A nanobody against the helical face of an Hpt domain

The surface covered by this nanobody was a mostly helical patch on the Hpt domain-containing protein of Salipiger marinus. Leucine, isoleucine and phenylalanine side chains formed its middle, with acidic residues along one edge and a mixture of arginines and aspartate along the other. All structures and binding effects described here were inferred by computation, and none was observed experimentally.

Target sequence: MAIKKYPEDLSGAKSELYEQDHVTPDFALRDSVSRDIFDPEIFEELRELFGEDRTRLALEELSSCLQDSFPNVAPEDLDRDQIFRRAHFLVARAGLMGFTALRDTCVDLQHACAKGSPFGKEYSRTLETTTATRNAIASLL

Starting nanobody: DVQLVESGGGLVQPGGSLRLSCAASESLSRIRIIAWYRQGPGEQRELVAVITDRGDADYADSVKGRFTISRDNAKNMVYLLMSNLRPEDTAVYYCNRAITAPWGQGTQVTVSS

In silico complex, binder last:
């Protein structure tokens, strides 16, 4: 089973100081990605629409954006308006590439931010989904 | 198999608005992503806007804030609402679902100062 390696913030299972990540992105790994996280039918249509080079750039840009969008800090230390704008920005991009879990969690997060509701639960889910999405992107690249 | 036919182009003054239509020959529900492209005189075809079957949309920087893509699956239609048009928006506009699929005839938009 291929092991995706990612920063081990909450990863007791990945707190081993192993590296090498020698996971090779390929179609087989893409097929094993949870349908809750990734819809391959949307992604394949995007790739046909954009072509290979533009698709690769879009994946790289999304992964880079996710690295910086949602810092792992307490919700009370976050700027609600900034988090709203970041979540809102990500909805369309995630949806276009087939990252449905990220799209849906960003929708929930931006709604909580817009209402003025406590958003800690949505934020925690977004942190988890961001990690899963970046892992999925790495396996596609 | 699915044919996409563009219409709604025309001559418009700068600052004006037009709505382009893309009629699908079969149910749009089987097409997850559709886009509008345009090709100006002597230019290469460029992506303008894209929309998924869930309504997620994105735009080229040159049209963001002025153009809106939408789709109506019940009517098998995709639309491009163009506002605040500029002379540089003059082009033949195409809708398509893949760059390797056959292109339709397109619809001409001319923005004349």
């Amino acid at each position: 089973m291929a092991i995706k390696k990612y920063p081990e913030d909450l990863s007791g299972a990945k707190s081993e100081l192993y590296e090498q990540d020698h996971v090779t992105p390929d179609f087989a790994l893409r097929d094993s990605v949870s349908r809750d996280i990734f819809d391959p039918e949307i992604f394949e249509e995007l790739r046909e629409l954009f072509g290979e080079d533009r698709t690769r750039l879009a994946l790289e840009e999304l992964s880079s954006c996710l690295q910086d969008s949602f810092p792992n800090v307490a919700p009370e230390d976050l700027d609600r308006d900034q988090i709203f704008r970041r979540a809102h920005f990500l909805v369309a991009r995630a949806g276009l590439m087939g990252f449905t879990a990220l799209r849906d969690t960003c929708v929930d997060l931006q709604h909580a931010c817009a209402k003025g509701s406590p958003f800690g639960k949505e934020y925690s889910r977004t942190l988890e989904t961001t990690t899963a999405t970046r892992n999925a992107i790495a396996s596609l690249l | 198999d699915v044919q996409l036919v563009e219409s709604g182009g025309g001559l418009v003054q700068p600052g004006g608005s037009l709505r382009l239509s893309c009629a699908a020959s079969e149910s749009l529900s089987r097409i997850r992503i559709i886009a509008w492209y345009r090709q100006g005189p002597g230019e290469q075809r460029e992506l303008v806007a894209v929309i998924t079957d869930r309504g997620d949309a994105d735009y080229a920087d040159s049209v963001k804030g002025r153009f809106t893509i939408s789709r109506d699956n019940a009517k098998n239609m995709v639309y491009l609402l163009m506002s605040n048009l500029r002379p540089e928006d003059t082009a033949v506009y195409y809708c398509n679902r893949a760059i390797t699929a056959p292109w339709g005839q397109g619809t001409q938009v001319t923005v004349s100062s």

Residues are numbered sequentially along each chain, without an antibody numbering scheme. In the starting model, the binder's CDR1 lay against target I42, E45, L46 and L49, and its CDR3 met target E48. CDR2 covered target L96 and reached the charged residues R93, R103 and D104. Every swap was in the binder, and each mutant was made from and compared with the parent, meaning the best design up to that point.

With I33L in CDR1 and T52E in CDR2 swapped in, the nanobody ended up a far weaker predicted binder. I33 had rested on target I42, E45, L46 and L49, and T52 on target L96. The mutant could not be placed reliably, so its contacts were unknown. A carboxylate beside a leucine may have been costly to bury, but the swaps were not separated.

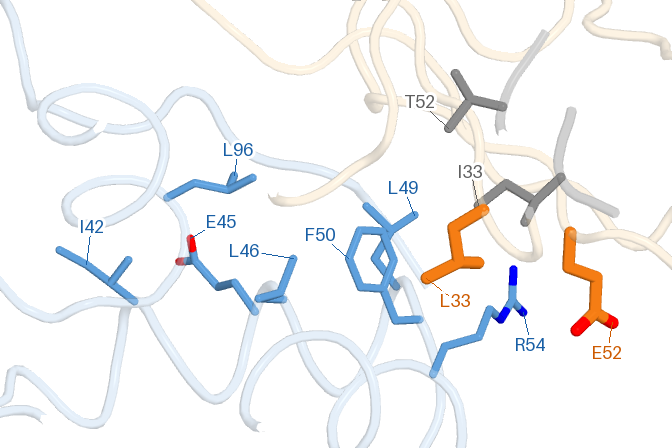
I33L and T52E near target I42, E45, L46, L49 and L96, with old side chains in gray, new ones in orange and target residues in blue. Throughout, dashed lines are the polar contacts of just the one model drawn; the text goes by what most predictions agree on, which may be fewer bonds.

T52N alone was a predicted gain for binding. Asparagine, like threonine a small, neutral, polar residue, still lay against target L96. Elsewhere, binder V50 gained contact with target F50 and binder D56 with L96, while binder R32 exchanged a salt bridge to target D39 for one to E45. The benefit may have come from this resettling, although CDR1 also gave up some contacts. This mutant became the parent.

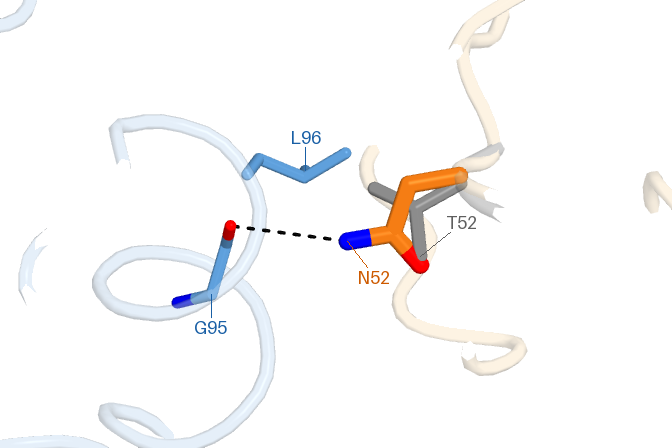
T52N beside target G95 and L96.

Pairing A35S in CDR1 with V50F in CDR2 was computed to be highly unfavorable. Binder A35 had touched target L49, and binder V50 had fitted against target L49, F50 and L96. No dependable model of the complex emerged. An aromatic ring may have crowded this hydrophobic center, or a hydroxyl may have suited it poorly.

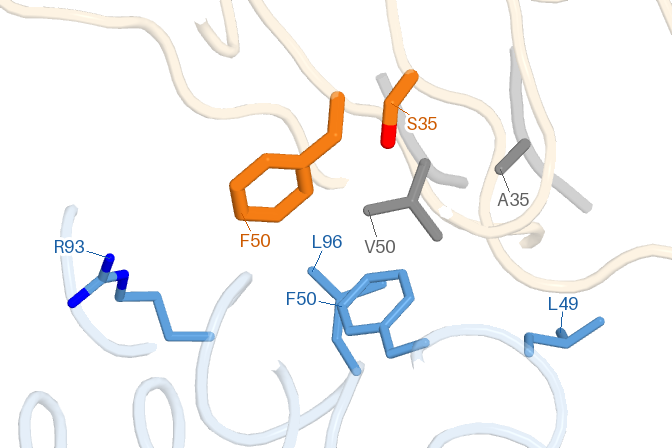
V50F and A35S with target L49, F50 and L96.

On prediction, I33R together with N52Y would make binding much weaker. The parent's I33 lay against target E45, L46, L49 and L96, and its N52 against L96. Both replacements were larger, and arginine brought a charge toward the leucines. Crowding was a reasonable explanation, though the mutant's position on the target was too uncertain to confirm it.

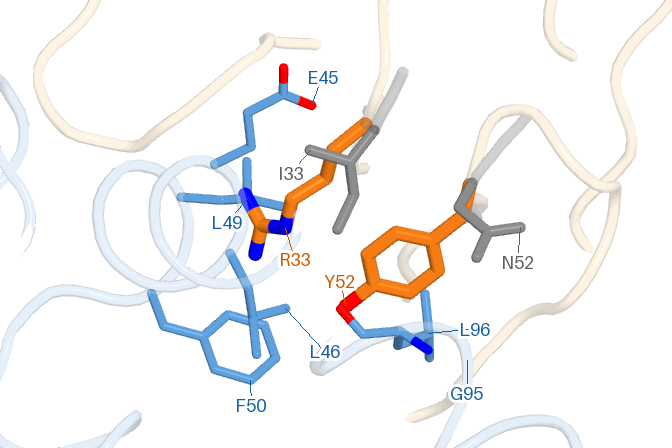
I33R and N52Y with target E45, L46, L49 and L96.

The modelled interface after A98K, in CDR3, was plausibly about as stable as before. Lysine kept alanine's contact with target E48 and added a salt bridge to it, and binder R32 and I33 regained backbone hydrogen bonds to target E45. However, binder V50 lost touch with target F50. An ion pair at an edge competes with water and may have been worth little. The swap was not kept.

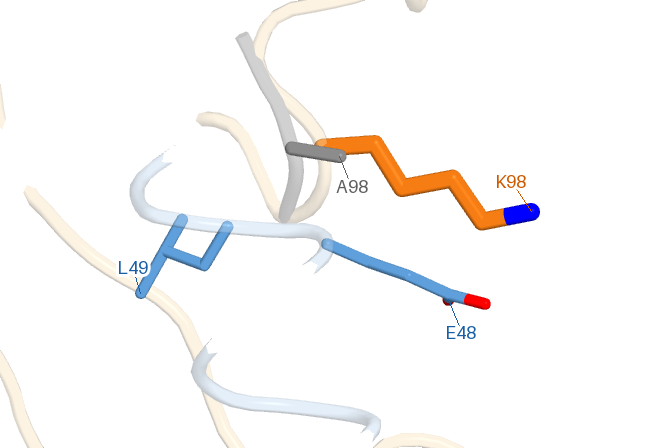
A98K next to target E48 and L49.

The predicted effect of T100V on binding, judged against the parent, was a reduction. Neither threonine nor valine at this CDR3 position of the binder held a persistent contact with the target, so the contacts did not explain the result.

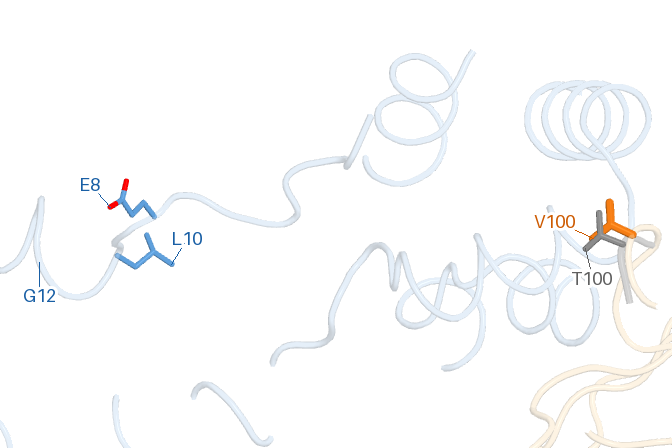
T100V with target E8, L10 and G12.

With D56S swapped into CDR2, the nanobody ended up a much weaker binder in the prediction. D56 had sat against target A92 and L96 and formed a salt bridge with target R103. Serine is shorter and uncharged, and could not have preserved that pairing. The mutant had no well-defined binding position, which suggested that the aspartate helped to locate the loop.

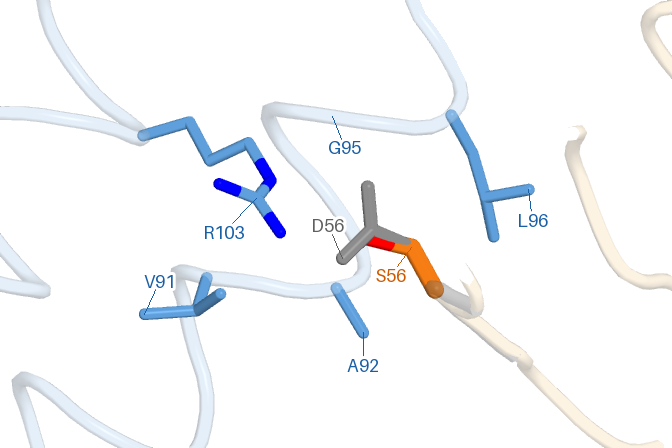
D56S with target A92, L96 and R103.

D56N combined with A57S was a large predicted loss for binding. Asparagine lay against target A92, G95 and L96 but no longer engaged R103, while position 57 only grazed A92 and L96 as either alanine or serine. Binder R54 also lost its salt bridge to target D104, and binder V50 its contact with target F50. The missing charge seemed the likelier cause, though this pair could not establish it.

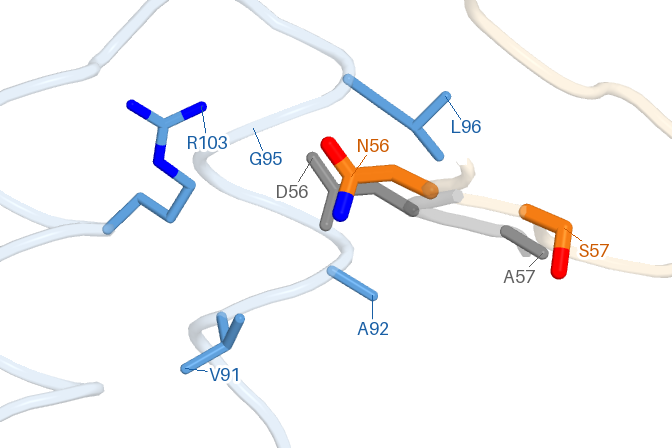
D56N and A57S with target A92, G95, L96 and R103.

The combination of D56Q and the CDR3 swap I99V was modelled as strongly unfavorable, and it yielded no trustworthy complex. Glutamine removed the charge that had paired with target R103. I99 had hydrogen-bonded to target E48 from backbone to backbone, which valine could in principle also do, so suspicion again fell on position 56.

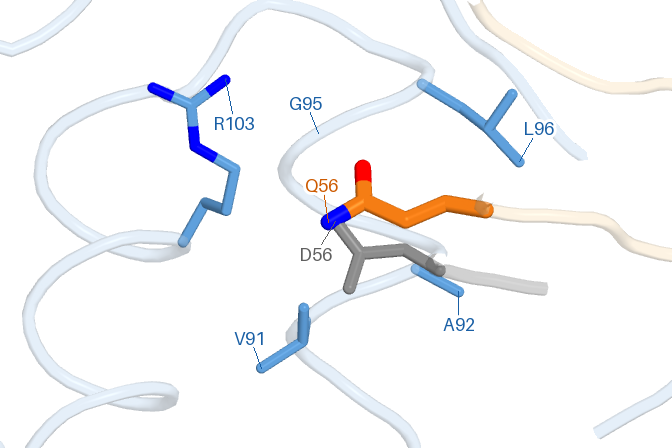
D56Q near target A92, L96 and R103.

According to the prediction, I33L with R97K in CDR3 would make binding stronger. Leucine kept isoleucine's contacts with target E45, L46 and L49 but not with L96, and position 97 only brushed L49 before and after. Binder R32 lost its salt bridge to target E41. These contacts did not account for the gain, and neither swap could be credited alone. Both were carried into the new parent. That leucine was tolerated here pointed to T52E as the more probable problem in the first mutant.

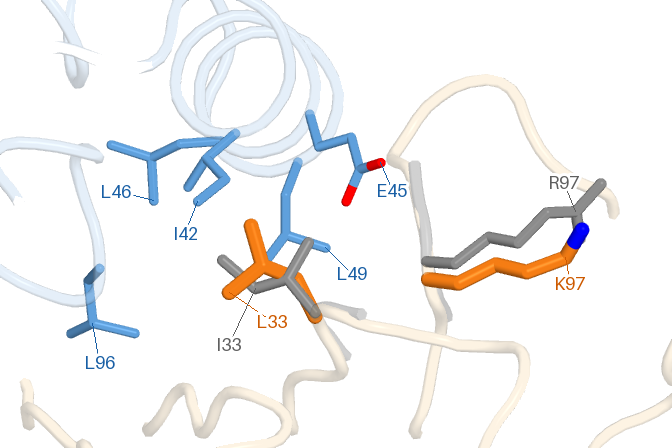
I33L and R97K with target E45, L46, L49 and L96.

After D56N on its own, the predicted interface was plausibly far less stable. Of the aspartate's partners, target A92, L96 and R103, asparagine retained only A92. Binder R54 also came away from target R103 and D104. Because asparagine is nearly the same shape as aspartate, this mutant implicated the negative charge. D56 may have both paired with R103 and offset its repulsion of binder R54, letting that arginine reach D104.

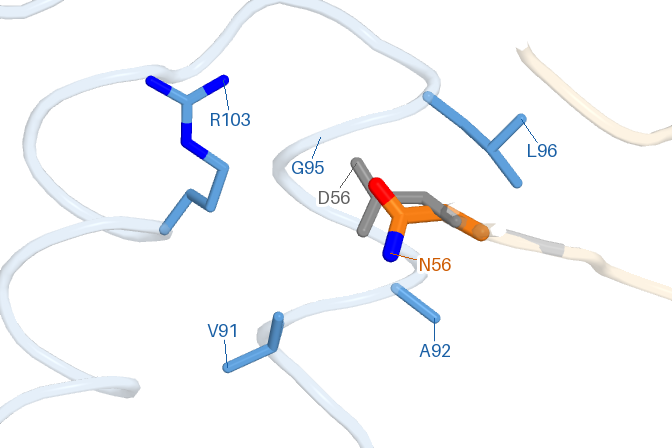
D56N with target A92, L96 and R103.

Judged against the parent, the computed effect of L33N with I99K was an improvement in binding. Asparagine at position 33 touched only target L49, giving up E45 and L46. Lysine at position 99 kept the backbone hydrogen bond to target E48 and newly lay against L49, while binder A35 and V50 left L49 and binder A98 left E48. A positive charge may have suited this acidic edge, although no salt bridge from K99 appeared and the swaps were not tested apart. This mutant became the parent.

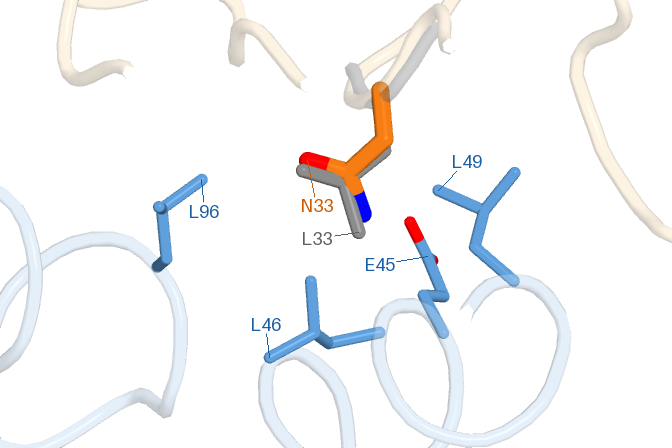
L33N with target E45, L46, L49 and L96.

Once R32L in CDR1 and D58M in CDR2 were swapped in, the nanobody ended up a weaker predicted binder. Leucine still rested on target I42 and E45 but lacked arginine's salt bridge to E45. Methionine lay against target R93 and L96, whereas aspartate had formed a salt bridge with R93. Nonpolar contact apparently did not compensate for the lost charge pairing, though the share of each swap was unknown.

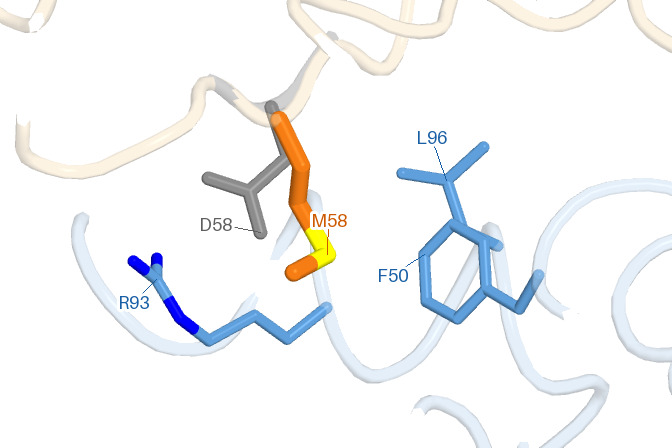
D58M with target F50, R93 and L96.

D56S, made this time in the newer parent, was a predicted loss for binding. The binder shifted on the target, and serine touched only A92, leaving L96 and the salt bridge with R103 behind. Binder R54 again parted from target R103 and D104, consistent with its depending on the nearby aspartate.

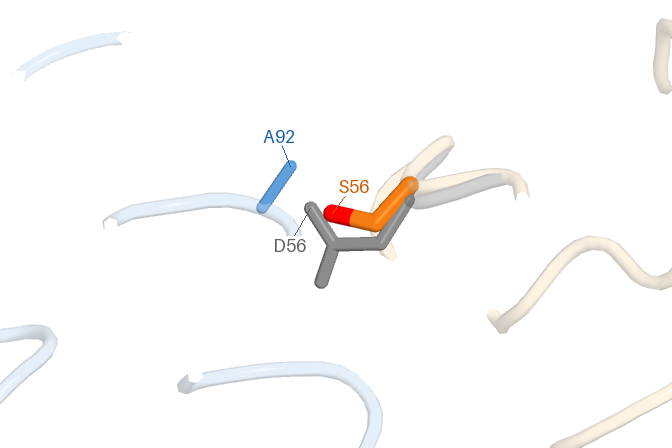
D56S beside target A92.

D56V was computed to be unfavorable toward the target. Valine preserved the contacts with target A92 and L96 but not the pairing with R103, and binder R54 once more lost R103 and D104. Binder K64 was no longer close to the like-charged target R93, yet that relief was evidently insufficient. Covering the nonpolar surface thus seemed no substitute for the carboxylate.

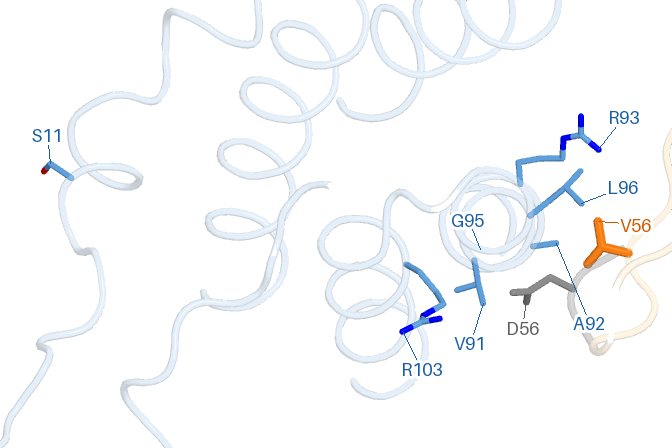
D56V with target A92, R93, L96 and R103.

On this prediction, N52E with R54H, both in CDR2, would make binding far weaker. N52 had lain against target L96, and binder R54 against target R103 while forming a salt bridge with D104. The mutant could not be positioned with any certainty. Histidine, shorter and mostly neutral, would probably have lost that salt bridge, and glutamate again put a charge beside L96. Either could have been responsible.

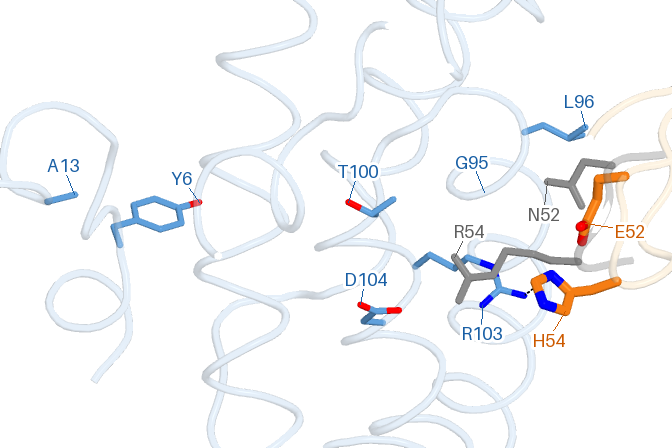
R54H and N52E with target L96, R103 and D104.

The best design overall was the parent produced by L33N and I99K. It differed from the start by I33N, T52N, R97K and I99K, was predicted to bind far better, and had a confidently modelled interface.

Final nanobody: DVQLVESGGGLVQPGGSLRLSCAASESLSRIRNIAWYRQGPGEQRELVAVINDRGDADYADSVKGRFTISRDNAKNMVYLLMSNLRPEDTAVYYCNKAKTAPWGQGTQVTVSS

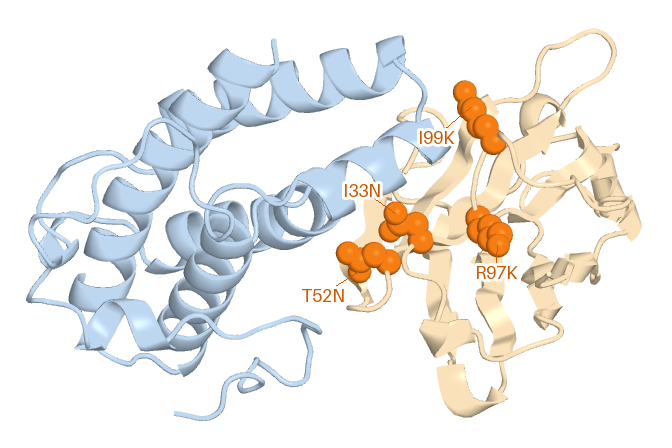
The whole final complex, with the target in pale blue, the binder in pale orange and side chains that differ from the start as orange spheres.

Taken together, the predictions favored a compact fit over the target's hydrophobic middle, with complementary charges at either side. The clearest preference was for aspartate at binder position 56, facing target R103, with binder R54 alongside reaching target D104. Every mutant carrying serine, asparagine, glutamine or valine at 56 fared worse. The models also favored keeping binder R32 opposite target E45 and binder D58 opposite target R93, although these were only altered together.

In the middle, target L49, F50 and L96 were covered by binder Y37, L47, V50 and N52, with Y37 also hydrogen-bonding to the L49 backbone. Position 52 did best as a small, neutral asparagine, and position 33 accepted isoleucine, leucine or asparagine. Lysines at 97 and 99 belonged to favored pairs of swaps, with the backbone of 99 holding target E48. The predictions argued against neutralizing D56 or making T100V in the binder and, less directly because they came in pairs, against glutamate at 52 or bulky residues at 33, 50 and 52. An added salt bridge to target E48 brought no predicted advantage.